# Refining an antibody against an adhesin regulator

The starting design is an antibody Fv modelled against a patch of helices and loops on the adhesin biosynthesis transcription regulatory protein of Gammaproteobacteria.

Target: MRNLIQGGESVARFKLLLQLTKISSEGVQDALQDYLCKGYSDTASAALNGVQLSNFNRALHKLNDVAAIIEQIKDLDWQHLKSVK

Starting design: VH: EVQLVQSGAEVKKPGESLKISCKGSGYTFTDEVFGWVRQMPGKGLEWMGIISPYDGKTRYSPSFQGQVTISADKSITTAYLQWSSLKASDTAMYYCARIDFSSSSALFALWGQGTLVTVSS VL: DIVMTQTPLSSPVTLGQPASISCRSSQSLLVGDGSYGLSWLQQRPGQPPRLLIYEGSKRLSGVPDRFSGSGAGTDFTLKISRVEAEDVGVYYCMQSGGTTYTFGGGTKVEIK

All structures and outcomes here are computed, with nothing measured in a laboratory. The prefixes H: and L: mark the antibody's heavy and light chains, and unprefixed residues belong to the target. Numbering is sequential along each chain and follows no antibody scheme.

In CDR-H2, H:D55 and H:K57 form salt bridges with K38 and D34 respectively, H:S52 hydrogen-bonds to Y40, and H:I50 and H:R59 lie against A47 and L48. CDR-H3 reaches Q6, Y40 and T43, while the light chain meets the stretch around Q52 and L53. This design is the first template, the running best from which each candidate is made.

## 1. L:G97L+L:G98V

In CDR-L3, L:G97 shares a backbone hydrogen bond with L53, and L:G98 grazes V51, Q52 and L53. Replacing both reduces predicted binding. The candidate cannot be placed reliably, so its contacts are unknown. The loop may need glycine's small size or flexibility.

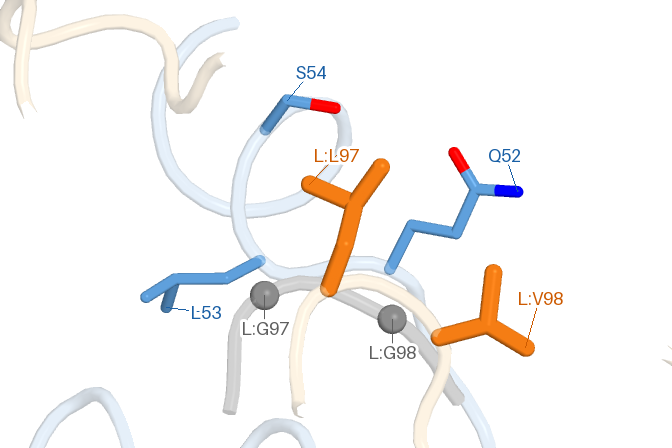
L:G97L+L:G98V beside Q52, L53 and S54, with old side chains gray, new ones orange and target residues blue. Dashes in these pictures mark polar contacts in a single prediction; a bond that most other predictions lack is treated as absent in the text.

## 2. H:S102T+H:S105G

Neither of these CDR-H3 serines touches the target consistently. With both mutated, the modelled interface improves greatly, and the candidate becomes the template.

The antibody shifts: H:T102 brushes T43, H:F101 gains packing and a backbone hydrogen bond there, and H:D55 settles against Y40, while H:L107 leaves T43. H:G105 makes no lasting contact. The pair probably reshapes the loop, though neither mutation can be credited alone.

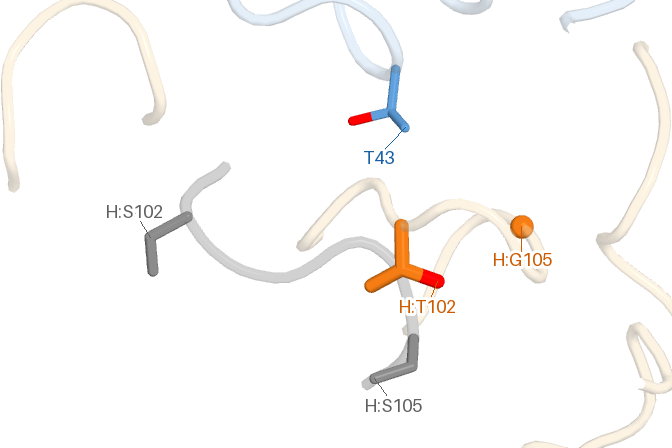
H:S102T+H:S105G near T43, with the old binder superimposed on the new pose.

## 3. H:S104K+L:D33G

H:S104 in CDR-H3 and L:D33 in CDR-L1 both lack stable contacts. Changing them is computed to be unfavorable. Their replacements also stay clear of the target, and although H:R59 gains packing against L48, the contacts do not explain the decline.

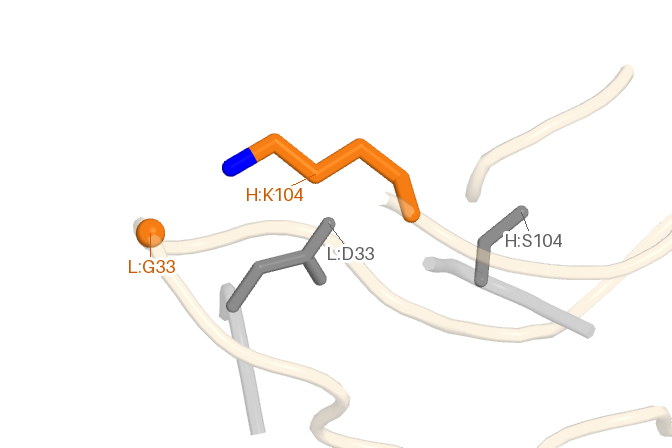
H:S104K+L:D33G, with no target residue near enough to show.

## 4. H:I99L+L:G97L

In this template, neither H:I99 in CDR-H3 nor L:G97 holds a steady contact. With leucine at both, the candidate is less likely to bind, by the model.

L:L97 reaches Q52 and H:Y54 bonds to the K38 backbone, but H:V33 leaves L48, and the hydrogen bonds from H:S52 to Y40 and H:F101 to T43 disappear. These losses appear to outweigh the gains.

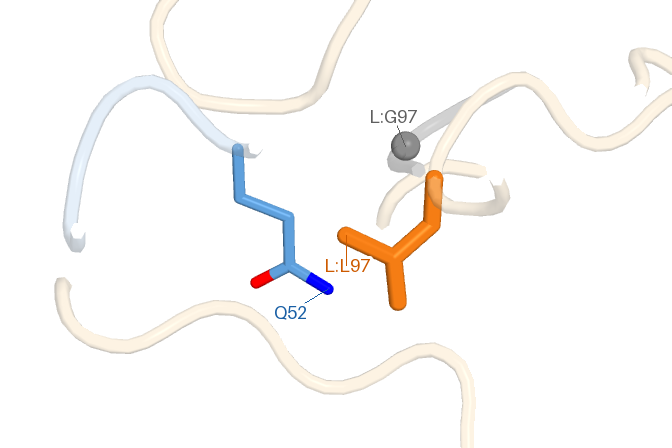
L:G97L beside Q52, with the old binder superimposed on the new pose.

## 5. H:S52A+H:A106V

H:S52 rests against Y40 and L48 and hydrogen-bonds to Y40, while H:A106 in CDR-H3 has no regular partner. The mutations are predicted to be harmful.

Alanine keeps the packing but lacks the bonding hydroxyl. H:V106 only grazes A47, and H:F101 loses its backbone bond to T43. Either missing bond could contribute.

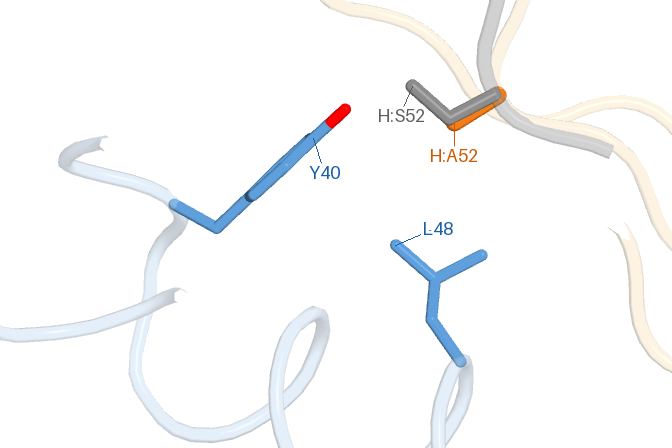
H:S52A beside Y40 and L48.

## 6. H:I50L+H:T102V

H:I50 lies against L48, and H:T102 lightly touches T43. With these similarly sized replacements, the modelled interface deteriorates.

The pose moves, H:L50 meets A47 instead of L48, and H:V102 loses touch with the target. The H:F101 bond to T43 is again lost, suggesting that small changes in branching or polarity can unsettle the fit.

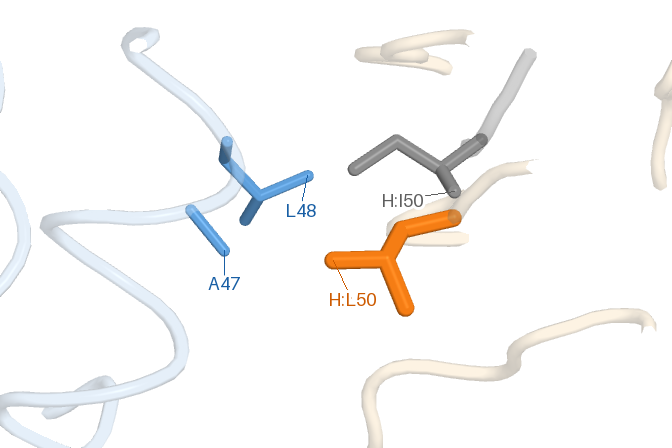
H:I50L beside A47 and L48.

## 7. H:K57H+H:F101Y

H:K57 forms a salt bridge with D34, hydrogen-bonds to N49 and touches L48. H:F101 covers T43, A44 and A47, with a backbone bond to T43. Predicted binding is sharply reduced, and no dependable pose emerges. Histidine, shorter and mostly uncharged, is probably a poor partner for D34, although the tyrosine may share the blame.

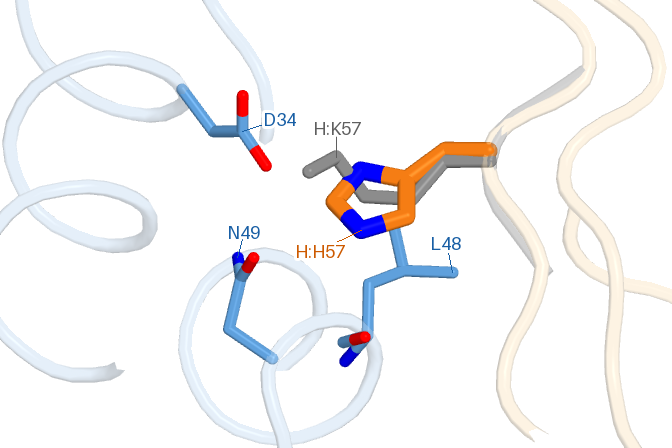
H:K57H beside D34, L48 and N49.

## 8. H:R59P+L:Y101R

H:R59 hydrogen-bonds to the A47 backbone and lies against G50, while L:Y101 in CDR-L3 skims A47. The pair is computed to be highly unfavorable, leaving the pose uncertain. Proline cannot supply arginine's hydrogen bond and may distort the strand, and the new light-chain charge may be ill suited to nonpolar A47.

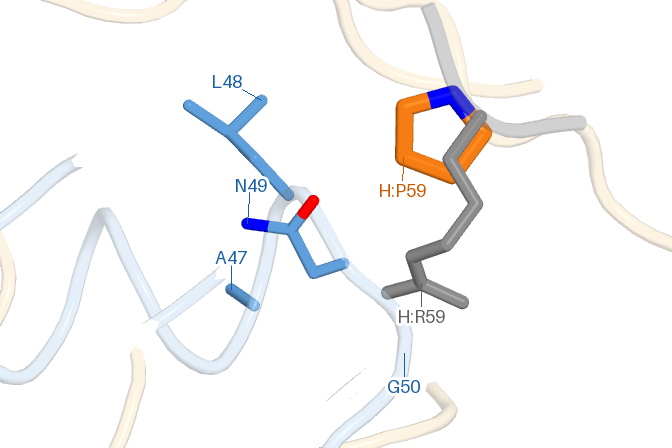
H:R59P beside A47, L48, N49 and G50.

## 9. H:I50Y+H:K57Q

Both original residues touch L48, and H:K57 also engages D34 and N49. By the model, this candidate is far less likely to bind, and it has no trustworthy placement. Tyrosine may crowd the L48 site, while glutamine, like histidine before it, gives up the positive charge facing D34.

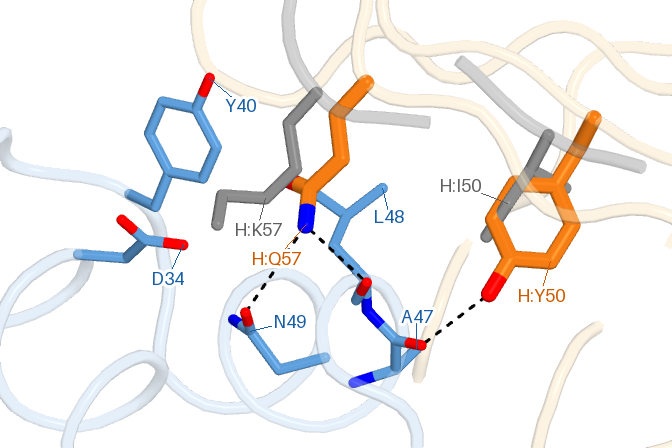
H:I50Y+H:K57Q beside D34, Y40, A47, L48 and N49.

## 10. H:I50P+H:F101Y

H:I50 contacts L48, and the H:F101 ring spans T43, A44 and A47. Here the modelled interface deteriorates severely.

Both replacements retain that packing, but H:R59 loses its bond to the A47 backbone. Proline may disturb the strands supporting H:R59, though the contacts hardly explain so large a drop, and the tyrosine's effect is not isolated.

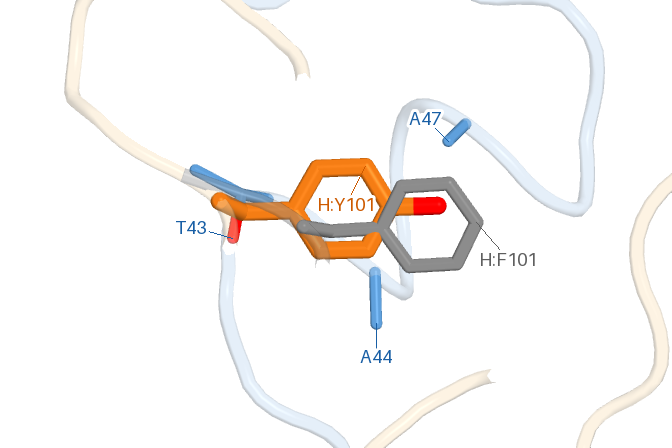
H:F101Y beside T43, A44 and A47.

## 11. H:S52A+L:G32I

H:S52 touches L48 and hydrogen-bonds to Y40, whereas L:G32 in CDR-L1 has no persistent contact. Predicted binding is improved, and both mutations enter the template.

H:A52 still meets Y40 and L48, and L:I32 now lies against L53 and S54, although H:K57 approaches the like-charged K38. Since H:S52A also appears in the unfavorable candidate 5, the isoleucine's new packing is the likelier, but unproven, source of the gain.

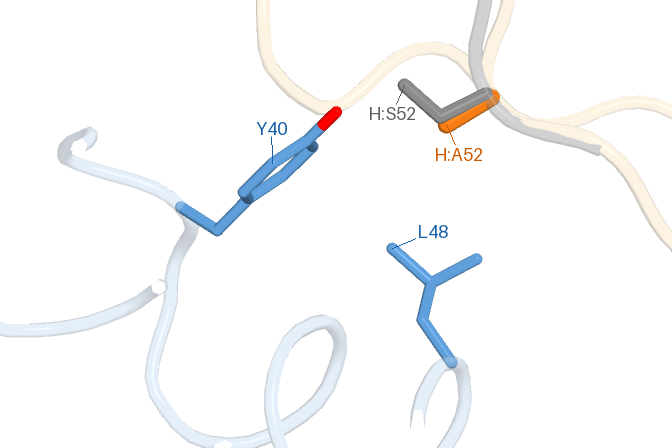
H:S52A with its neighbors Y40 and L48.

## 12. H:D31Y+H:D55E

H:D31 in CDR-H1 brushes Y40. H:D55 bonds to Y40 and pairs with K38, but sits near the negative D34. Predicted binding is essentially unchanged, so the template stays.

H:Y31 covers K38, G39 and Y40 and bonds to the K38 backbone. H:E55 keeps the salt bridge without the Y40 hydrogen bond, and H:T30 leaves Y40. Gains and losses plausibly cancel.

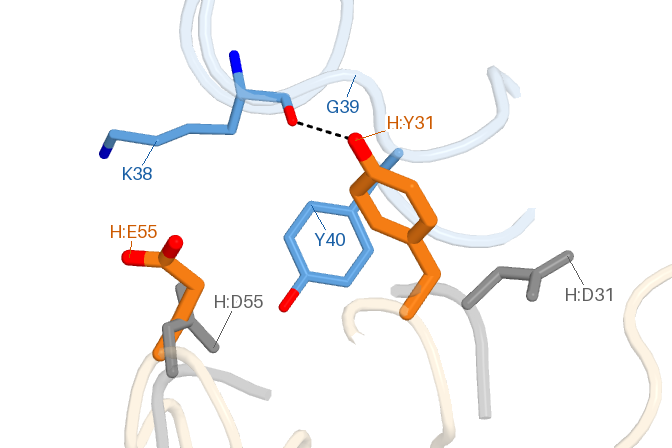
H:D31Y+H:D55E beside K38, G39 and Y40.

## 13. H:D55F+H:F101S

H:D55 makes polar links to K38 and Y40, and H:F101 rests on T43, A44 and A47. Replacing them is predicted to be very harmful.

In the shifted pose, H:F55 retains only packing against Y40, H:S101 just grazes T43 and L53, and H:A52 leaves Y40. Losing polar bonds and aromatic coverage together is the likely cause.

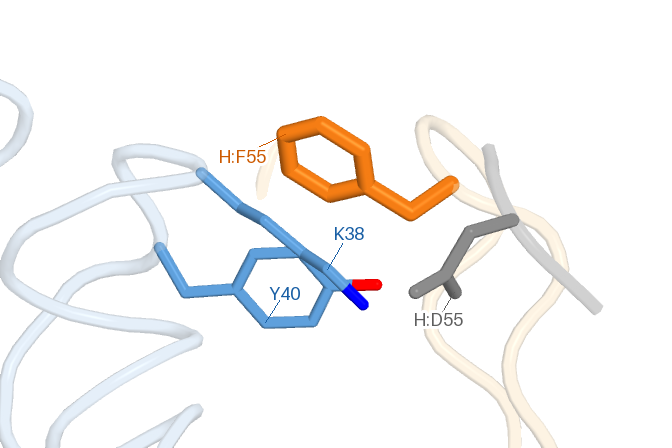
H:D55F beside K38 and Y40.

## 14. H:T28I+H:T30A

In CDR-H1, H:T30 leans on Y40, while H:T28 has no consistent partner. The combination is computed to be unfavorable. Neither new residue engages the target, so the lost contact with Y40 offers the simplest explanation.

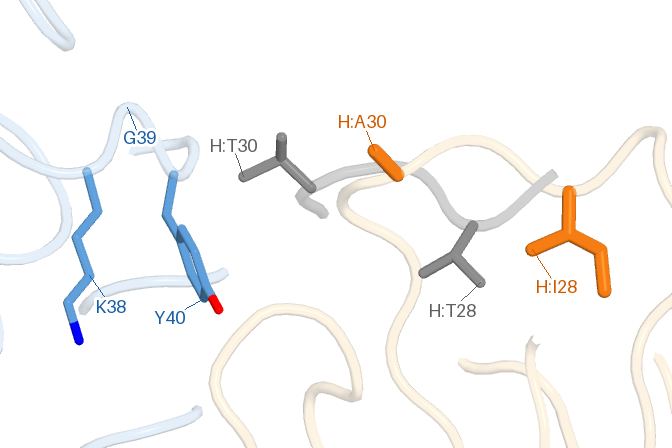
H:T28I+H:T30A near K38, G39 and Y40.

## 15. H:A52Y+L:V31Q

H:A52 sits against Y40 and L48, and L:V31 in CDR-L1 now has no stable contact. The mutations are predicted to be helpful and are carried forward.

H:Y52 extends the packing to A44 and hydrogen-bonds to the S41 backbone, while L:Q31 merely brushes Q52. H:Y54 gains a bond to the K38 backbone, although H:D55 loses its salt bridge and H:T30 leaves Y40. The tyrosine probably fills space that alanine leaves open, but its contribution is not isolated.

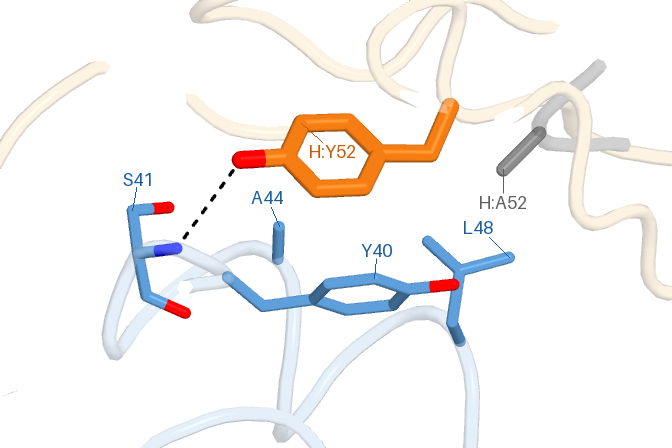
H:A52Y beside Y40, S41, A44 and L48.

## The resulting design and the target's preferences

Candidate 15 is the best overall, with predicted binding greatly improved over the start. It carries H:S52Y+H:S102T+H:S105G+L:V31Q+L:G32I, and its interface is modelled with confidence.

Final design: VH: EVQLVQSGAEVKKPGESLKISCKGSGYTFTDEVFGWVRQMPGKGLEWMGIIYPYDGKTRYSPSFQGQVTISADKSITTAYLQWSSLKASDTAMYYCARIDFTSSGALFALWGQGTLVTVSS VL: DIVMTQTPLSSPVTLGQPASISCRSSQSLLQIDGSYGLSWLQQRPGQPPRLLIYEGSKRLSGVPDRFSGSGAGTDFTLKISRVEAEDVGVYYCMQSGGTTYTFGGGTKVEIK

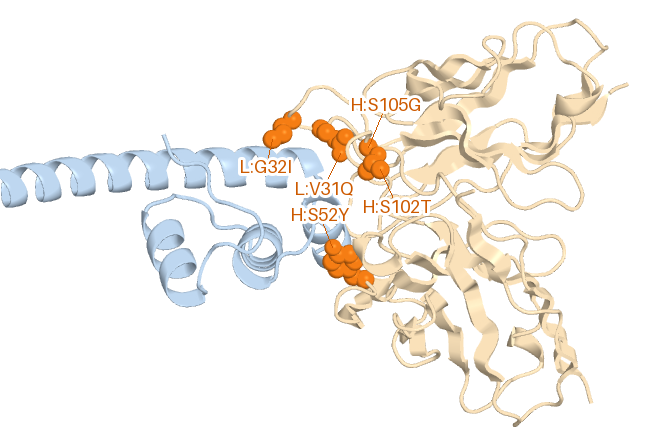
The final complex, with the target pale blue, the binder pale orange and side chains that differ from the start as orange spheres.

The predictions favor a binder that surrounds Y40, A44, A47 and L48 with nonpolar and aromatic side chains: H:V33, H:I50, H:Y52 and H:Y54, whose tyrosines also bond to the target's backbone. Around these, they favor positive H:K57 facing D34 and N49, H:R59 bonding to the A47 backbone, and an acidic residue at H:55 beside Y40. At the edge, nonpolar L:I32 adds contact with S54 and R58.

In CDR-H3, the favored combination is H:T102 with H:G105. Phenylalanine is the safer choice at H:101, although it is not among the final design's main contacts. Replacing H:I50, H:K57, H:R59 or H:F101, or putting leucine at L:97, accompanies reduced predicted binding every time. Those changes are best avoided, with the caution that each is tested only alongside another mutation.